# Nanobody substitutions against a VRR-NUC domain-containing protein

The target was a VRR-NUC domain-containing protein from a Caldilineaceae bacterium.

Target sequence: MPRRAAKVDANQNEIVRAIRDAYGPHTVLDLSAVGGGCPDLLIGVRGKNLFAELKTATGKLTNDQIHFHDRWQGQLCVARSLDEVLRIIEMETI

Starting nanobody, numbered sequentially along the chain: EVQLVESGGGVVQPGGSLRLSCVASRINFDESKMAWYRQTPGNQRDWLATITARGVTNYADSVKGRFTVSRDNAKNTVYLQMNSLRPEDTALYYCRDELTPYWGQGTLVTVSS

This is the structural model for those sequences.
Amino acid sequence: MPRRAAKVDANQNEIVRAIRDAYGPHTVLDLSAVGGGCPDLLIGVRGKNLFAELKTATGKLTNDQIHFHDRWQGQLCVARSLDEVLRIIEMETI
Amino acid sequence: EVQLVESGGGVVQPGGSLRLSCVASRINFDESKMAWYRQTPGNQRDWLATITARGVTNYADSVKGRFTVSRDNAKNTVYLQMNSLRPEDTALYYCRDELTPYWGQGTLVTVSS
Repeated sequence: MPRRAAKVDANQNEIVRAIRDAYGPHTVLDLSAVGGGCPDLLIGVRGKNLFAELKTATGKLTNDQIHFHDRWQGQLCVARSLDEVLRIIEMETI
Repeated sequence: EVQLVESGGGVVQPGGSLRLSCVASRINFDESKMAWYRQTPGNQRDWLATITARGVTNYADSVKGRFTVSRDNAKNTVYLQMNSLRPEDTALYYCRDELTPYWGQGTLVTVSS
């Protein structure tokens, strides 16, 4: 299957910067260029790795993302705001 | 904001059965990845089962073959059918959407001889 060009959600750069400001410079990998339904971010905080798909408030999952969710058995989440990302990080890494 | 209401817990003898329900509101239920967890006092919540939006299920080894997760999207509801219950299944049971995780109050299951 050919790899599609990366799709970057509108507020991703602000979210990445805010995570790094809150938890340190080496806590976020940008995976938006990977494709295949892979979540946008891998977040490493307090010994945990956290996949996060970033969506606008009304954005829907693509078919590739749904297919990834069906097969992925580890943690992943969908976040629609910076406040939601930060809440999920705290909940999942304590 | 998000609300998760678990129900169906109760007291049952070993070998018995219970069916738990979880009604979820203010989530994207049609895209959700719903899961069941349980917790005993002093311990972290243990994952039990997951059901994806398309109905793909996965189970922890400790409950595989005894517990069945299912969903009814028209009712925004996920179920846990628990058979062949054992005293070690005694716990507070929670559901959540793994994609937008929140915790409800849970429903208590007590399995005692």

All structures were predicted, and every binding outcome was computed from their interfaces rather than measured.

## 1. N58D and Y102Q

The predicted effect of N58D and Y102Q on binding, judged against the starting design, was a large reduction. In CDR2, Asp58 gave up the packing of Asn58 against target Gln73. In CDR3, Tyr102 had both packed against and hydrogen-bonded to target Arg87, which Gln102 only grazed. Either loss could have contributed, and the starting design remained the running best.

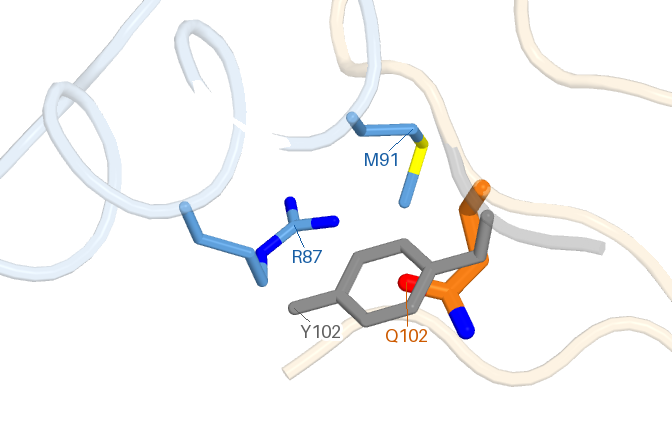
Y102Q beside target Arg87 and Met91, with the old side chain gray, the new one orange and target residues blue. In every panel, a dashed line is a polar contact in that particular model; only those that persist from model to model count as bonds in the text.

## 2. R54P, L99F and Y102F

Computationally, the mutant carrying R54P, L99F and Y102F bound far less favorably than the running best. It could not be placed reliably on the target, so its contacts were unknown. Previously, CDR2 Arg54 had rested on target Ile66 and Asp70, while CDR3 Leu99 had packed against target His69, Leu76 and Val78. Phe102 also lacked the hydroxyl of tyrosine, the likely hydrogen-bonding partner of target Arg87.

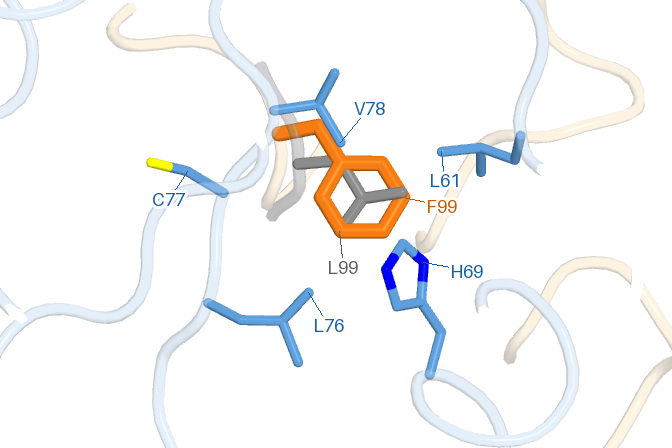
L99F laid onto the earlier design's pose, near target His69, Leu76 and Val78.

## 3. K33M, E98I and L99I

With K33M, E98I and L99I, the complex was predicted to be much less stable. Again, no dependable pose emerged. In CDR1, methionine removed the amine with which Lys33 could hydrogen-bond to the backbone of target His69 and Trp72. In CDR3, Glu98 had only skimmed target Leu76 and Cys77, whereas Leu99 had paired its backbone with the target strand at Val78. The three effects could not be separated.

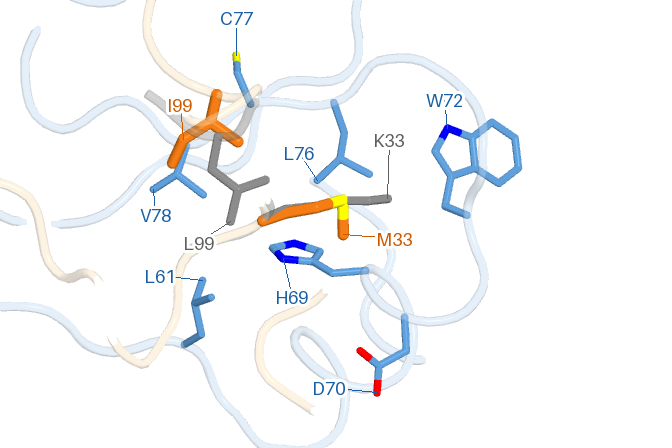
L99I and K33M laid onto the earlier design's pose, near target His69, Trp72, Leu76 and Val78.

## 4. P101A

The predicted consequence of P101A for complex formation was a gain, and this mutant became the running best. CDR3 Ala101 still packed against target Ile88, but both it and framework Trp103 lost contact with target Met91. The backbone hydrogen bond to target Arg87 shifted from binder position 101 to Thr100. Removing the rigid proline ring may have let the loop settle more comfortably against this helix, despite the lost packing.

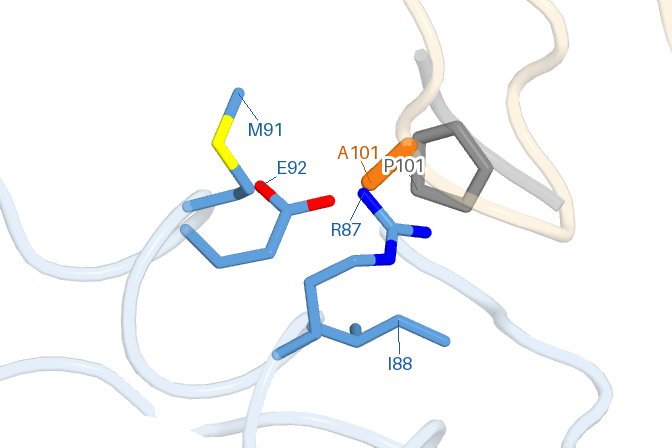
P101A beside target Arg87, Ile88, Met91 and Glu92.

## 5. N28F, V56I and N58R

The modelled effect of N28F, V56I and N58R on binding was an improvement, and all three were carried forward. In CDR1, Asn28 had only brushed target Arg80, whereas Phe28 packed against target Thr58, Lys60 and Arg80. The long aliphatic stems of lysine and arginine can offer a good surface for an aromatic ring.

Nearby, binder Ile27 reached target Arg80, and binder Asp30 and Glu31 gained a salt bridge and packing, respectively, with target Lys60. In CDR2, Ile56 and Arg58 kept their predecessors' contacts with target Asp70 and Gln73, while CDR3 Leu99 lost target His69. The clearest change centered on Phe28, although its contribution was not isolated.

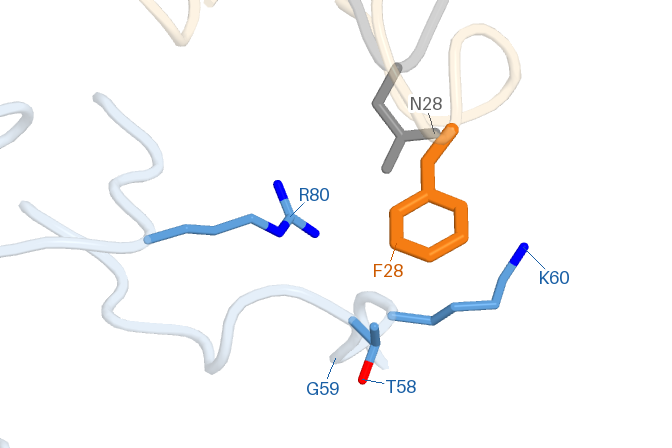
N28F beside target Thr58, Gly59, Lys60 and Arg80.

## 6. R26I and R58I

Computationally, the mutant with R26I and R58I bound unfavorably compared with the running best. Ile26 in CDR1 removed a positive charge near target Arg80 but formed no lasting contact, and binder Ile27 lost its packing there. Ile58 no longer engaged target Gln73. These losses apparently outweighed any relief of charge repulsion.

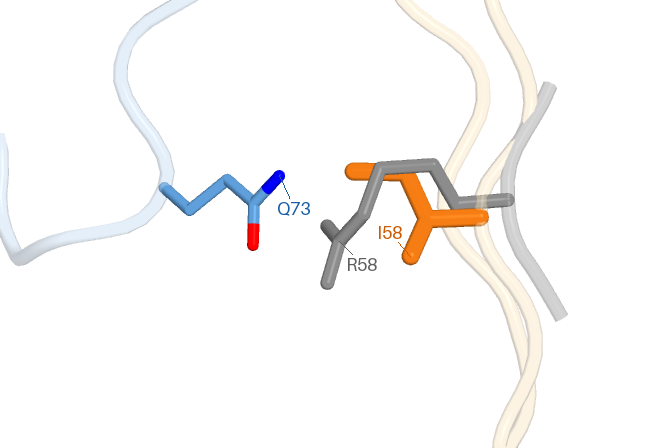
R58I beside target Gln73.

## 7. F28S and R58D

Introducing F28S and R58D was predicted to make the complex much less stable. The small Ser28 only grazed target Lys60 and Arg80, and Asp58 again failed to hold target Gln73. Binder Asp30 lost its salt bridge to target Lys60, and binder Ile56 lost target Asp70. Both CDR1 and CDR2 thus shed contacts, which probably explained the size of the decline.

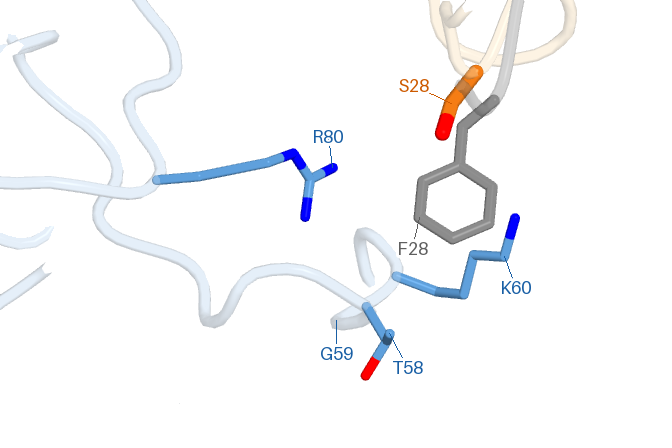
F28S beside target Thr58, Gly59, Lys60 and Arg80.

## 8. F28N and I56K

For F28N with I56K, the computed consequence for complex formation was a loss. Lys56 kept the packing on target Asp70 and added a salt bridge to it. Asn28, however, made only glancing contact with target Arg80, and the CDR1 contacts of Ile27 and Asp30 disappeared. Any benefit from the new charge pair seemed insufficient to replace the phenylalanine.

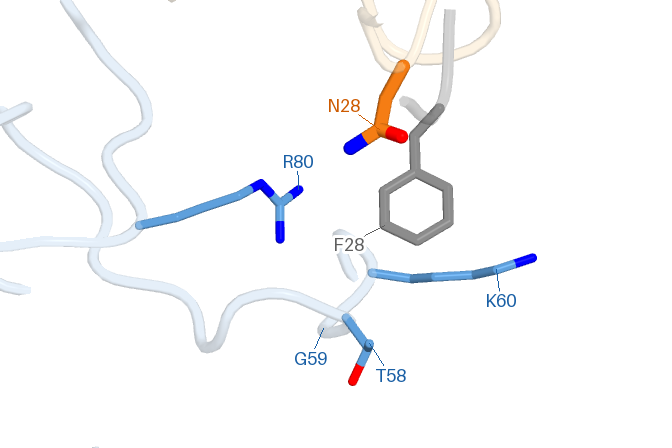
F28N beside target Thr58, Gly59, Lys60 and Arg80.

## 9. T100F and Y102D

Judged against the running best, T100F and Y102D reduced predicted binding. In CDR3, Phe100 kept the backbone hydrogen bond to target Arg87 and added packing on target Val78, while Asp102 exchanged the tyrosine's packing and hydrogen bond for a salt bridge with Arg87. Binder Ala101 gained contacts, but Ile27 and Phe28 lost target Arg80 and Lys60, respectively. An exposed salt bridge may have been a poor substitute for a ring lying against arginine, though the contacts did not settle the cause.

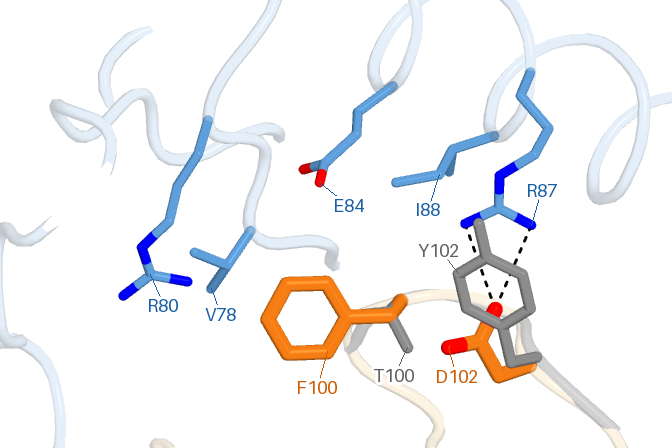
T100F and Y102D beside target Val78, Arg80, Glu84, Arg87 and Ile88.

## 10. E31F and L99F

In the calculations, the mutant carrying E31F and L99F bound far less favorably than the running best. CDR1 Glu31 had formed salt bridges with target Lys60 and Arg80 and a hydrogen bond to the backbone of target Leu61. Phe31 could make none of these and only packed on target Leu61 and Ile66.

Phe99 preserved the leucine's contacts and added target His69, although binder Lys33 lost its hydrogen bond to that residue. Removing an acid from a basic patch was the more evident explanation, but crowding by Phe99 could not be excluded.

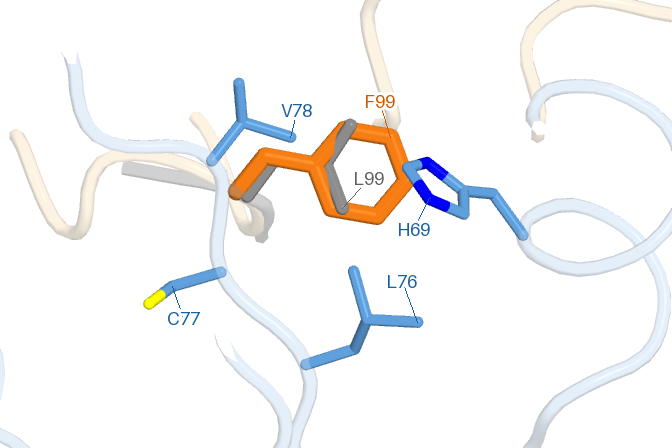
L99F beside target His69, Leu76, Cys77 and Val78.

## 11. F28L

With F28L, the complex was expected to be about as stable as before, and Phe28 was retained. Leu28 packed against target Lys60 but not Thr58 or Arg80, and binder Asp30 lost its salt bridge. This suggested that a sizeable hydrophobic side chain sufficed here, and that neither aromaticity nor that salt bridge was essential.

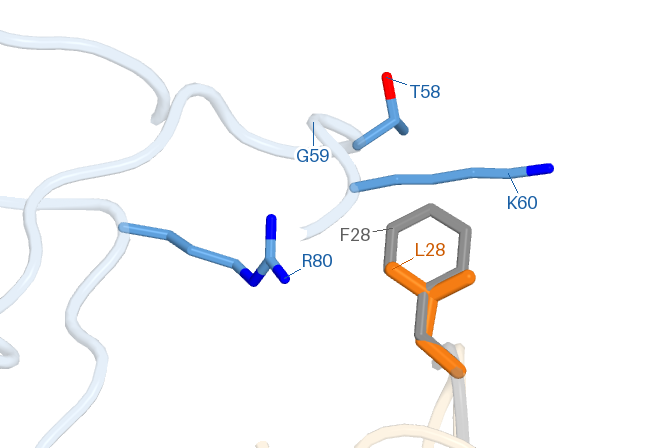
F28L beside target Thr58, Gly59, Lys60 and Arg80.

## 12. F28N, E31D and R58N

The predicted consequence of F28N, E31D and R58N was a large loss in complex formation. Asn28 and Asn58 made only marginal contact with target Arg80 and Gln73, respectively. Asp31 kept the negative charge and the packing on target Leu61, but lost the glutamate's salt bridges and hydrogen bond, plausibly because it was one carbon shorter. Binder Tyr102 also lost its hydrogen bond to target Arg87.

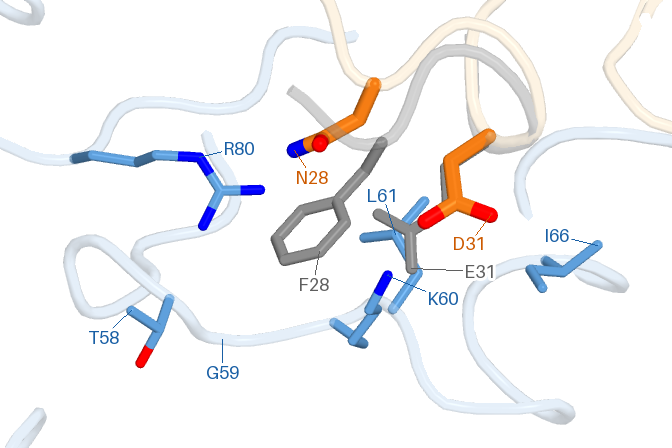
E31D and F28N beside target Thr58, Lys60, Leu61 and Arg80.

## 13. F28L and A101Q

The computed effect of F28L and A101Q on binding was a reduction. Because F28L alone had been neutral, the glutamine was the likelier cause. Gln101 added a hydrogen bond to the backbone of target Leu76 and packing on target Glu92, but binder Leu99 lost its own packing on Leu76. The longer side chain may have displaced a more useful hydrophobic contact.

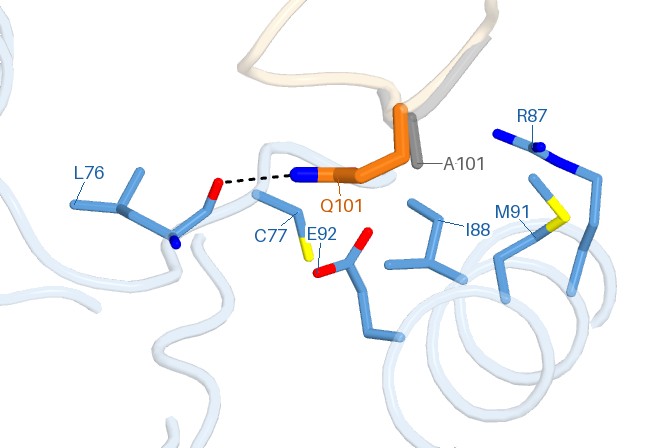
A101Q beside target Leu76, Ile88 and Glu92.

## 14. E31R, I56P and L99A

Computationally, the mutant carrying E31R, I56P and L99A bound far less favorably than the running best. No trustworthy binding geometry was obtained. Arg31 reversed the charge that had faced target Lys60 and Arg80, and Ala99 removed most of the side chain that had covered target Leu76 and Val78. Either was a plausible cause, so little could be concluded about proline replacing Ile56 beside target Asp70.

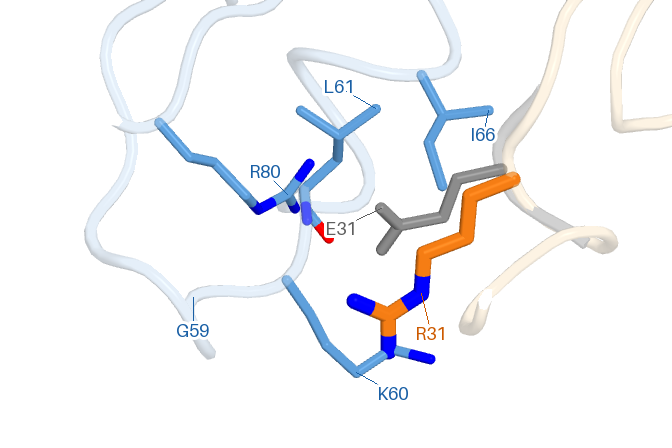
E31R laid onto the earlier design's pose, near target Lys60, Leu61 and Arg80.

## 15. A53F

A53F alone was predicted to make the complex much less stable. Both alanine and phenylalanine at this CDR2 position made only slight contact with target Ile66 and Asp70. Elsewhere, binder Leu99 regained target His69 and binder Ile27 lost target Arg80. These small changes did not explain the decline, although the bulky ring may have strained the loop.

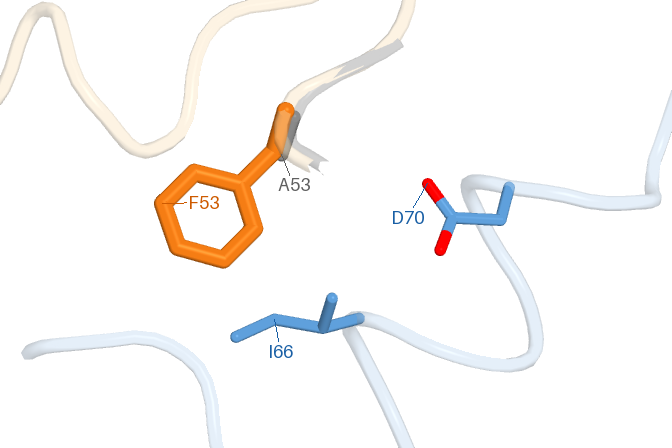
A53F beside target Ile66 and Asp70.

## 16. K33P

The modelled consequence of K33P for complex formation was a large loss. Pro33 made no persistent contact, eliminating the lysine's hydrogen bonds to the backbone of target His69 and Trp72. Backbone carbonyls near the end of a helix are well suited to a lysine amine. Its removal probably mattered, although proline could also have distorted the binder's backbone.

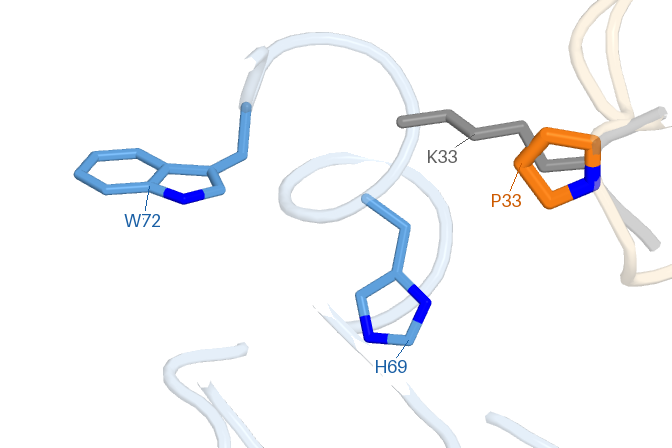
K33P beside target His69 and Trp72.

## 17. R96L

The predicted effect of R96L on binding was neutral, and Arg96 was retained. Leu96, at the base of CDR3, lost the salt bridge with target Glu92 and made no lasting contact of its own. Binder Ala101 meanwhile gained packing on Glu92 and a backbone hydrogen bond to target Arg87. The salt bridge therefore appeared either minor or readily compensated.

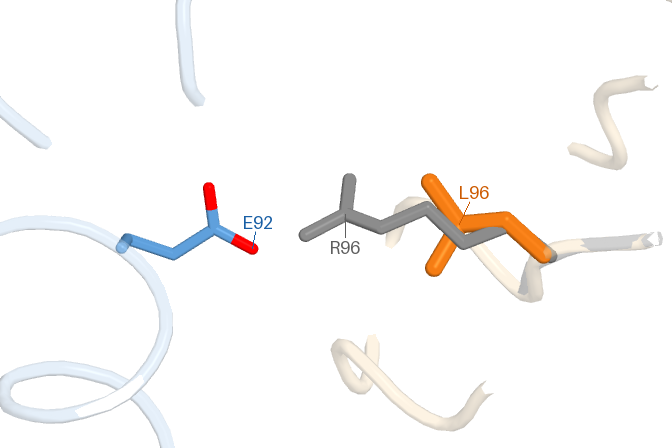
R96L beside target Glu92.

## 18. I56P and T57I

Computationally, the mutant with I56P and T57I bound favorably compared with the running best, and replaced it. Pro56 packed against target Arg71 instead of Asp70, while neither threonine nor isoleucine at position 57 made sustained contact.

The neighboring CDR2 residues rearranged around target Asp70. The backbones of Arg54 and Gly55 gained hydrogen bonds to it, while Thr52 lost its hydrogen bond and Arg54 its packing. Binder Lys33 also came to rest on Asp70. Proline may have favored a turn that presented backbone amides to the carboxylate, but an indirect contribution from Ile57 remained possible.

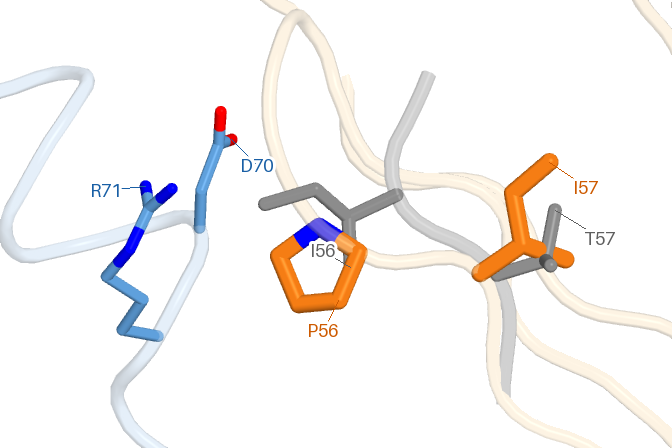
I56P and T57I beside target Asp70 and Arg71.

## 19. T52I, R54Y and L99V

With T52I, R54Y and L99V, the complex was expected to be much less stable. Ile52 still packed on target Asp70, but Tyr54 lost the arginine's hydrogen bond to target Asn63. Val99 kept the backbone pairing with target Val78 while trading packing on Leu76 for Cys77. Binder Lys33 and Gly55 lost their contacts with target Asp70, and Arg58 lost target Gln73, suggesting a broad disturbance that could not be assigned to one substitution.

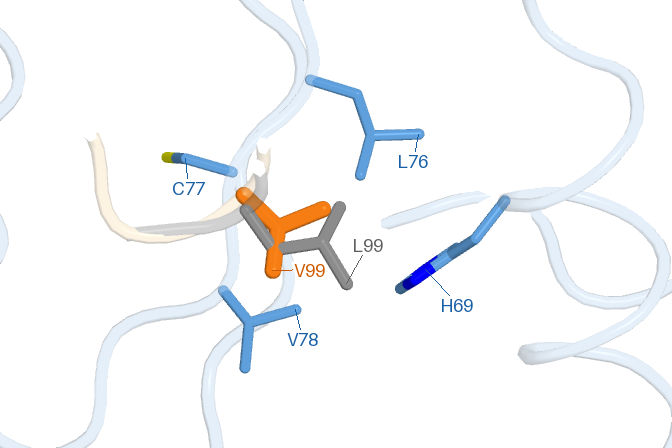
L99V beside target His69, Leu76, Cys77 and Val78.

## The best design and what the predictions favored

The best design overall was mutant 18, which carried N28F, V56P, T57I, N58R and P101A relative to the start. Its interface was modelled with confidence, and its predicted binding was far better than that of the starting nanobody.

Final sequence: EVQLVESGGGVVQPGGSLRLSCVASRIFFDESKMAWYRQTPGNQRDWLATITARGPIRYADSVKGRFTVSRDNAKNTVYLQMNSLRPEDTALYYCRDELTAYWGQGTLVTVSS

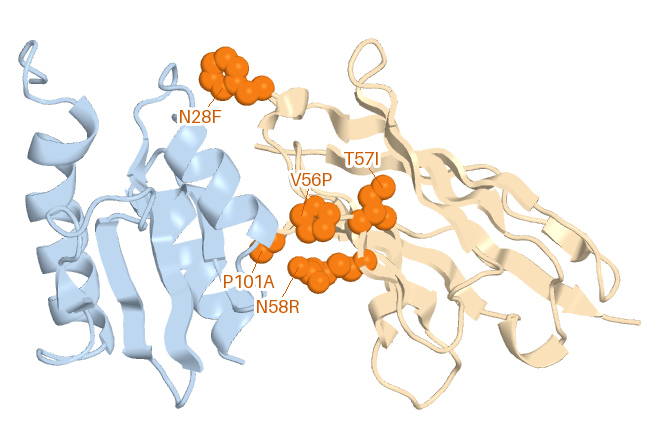
The whole final complex, with the target pale blue, the binder pale orange and side chains that differ from the start as orange spheres.

In CDR1, the predictions favored a large hydrophobic residue at position 28, phenylalanine or leucine, against target Lys60. They also favored Glu31 beside target Lys60 and Leu61, and Lys33 reaching the backbone of target His69 and Trp72.

In CDR2, they favored a compact turn offering backbone hydrogen bonds to target Asp70, with alanine at 53 and the Pro56–Ile57 pair. Arg54 and Arg58 supplied long polar side chains toward target Asn63 and Gln73.

In CDR3, they favored Leu99 on the target strand at Leu76 and Val78, a small alanine at 101 against target Ile88, and Tyr102 against target Arg87. Arg96 appeared replaceable.

The clearest substitutions to avoid were phenylalanine at binder position 53 and proline at 33, each strongly unfavorable on its own in the predictions. Small polar residues at 28, aspartate at 58, glutamine at 101 and replacements of Glu31, Leu99 or Tyr102 were also disfavored, though only ever tested alongside other changes. Added salt bridges did not make up for lost packing in the mutants that formed them.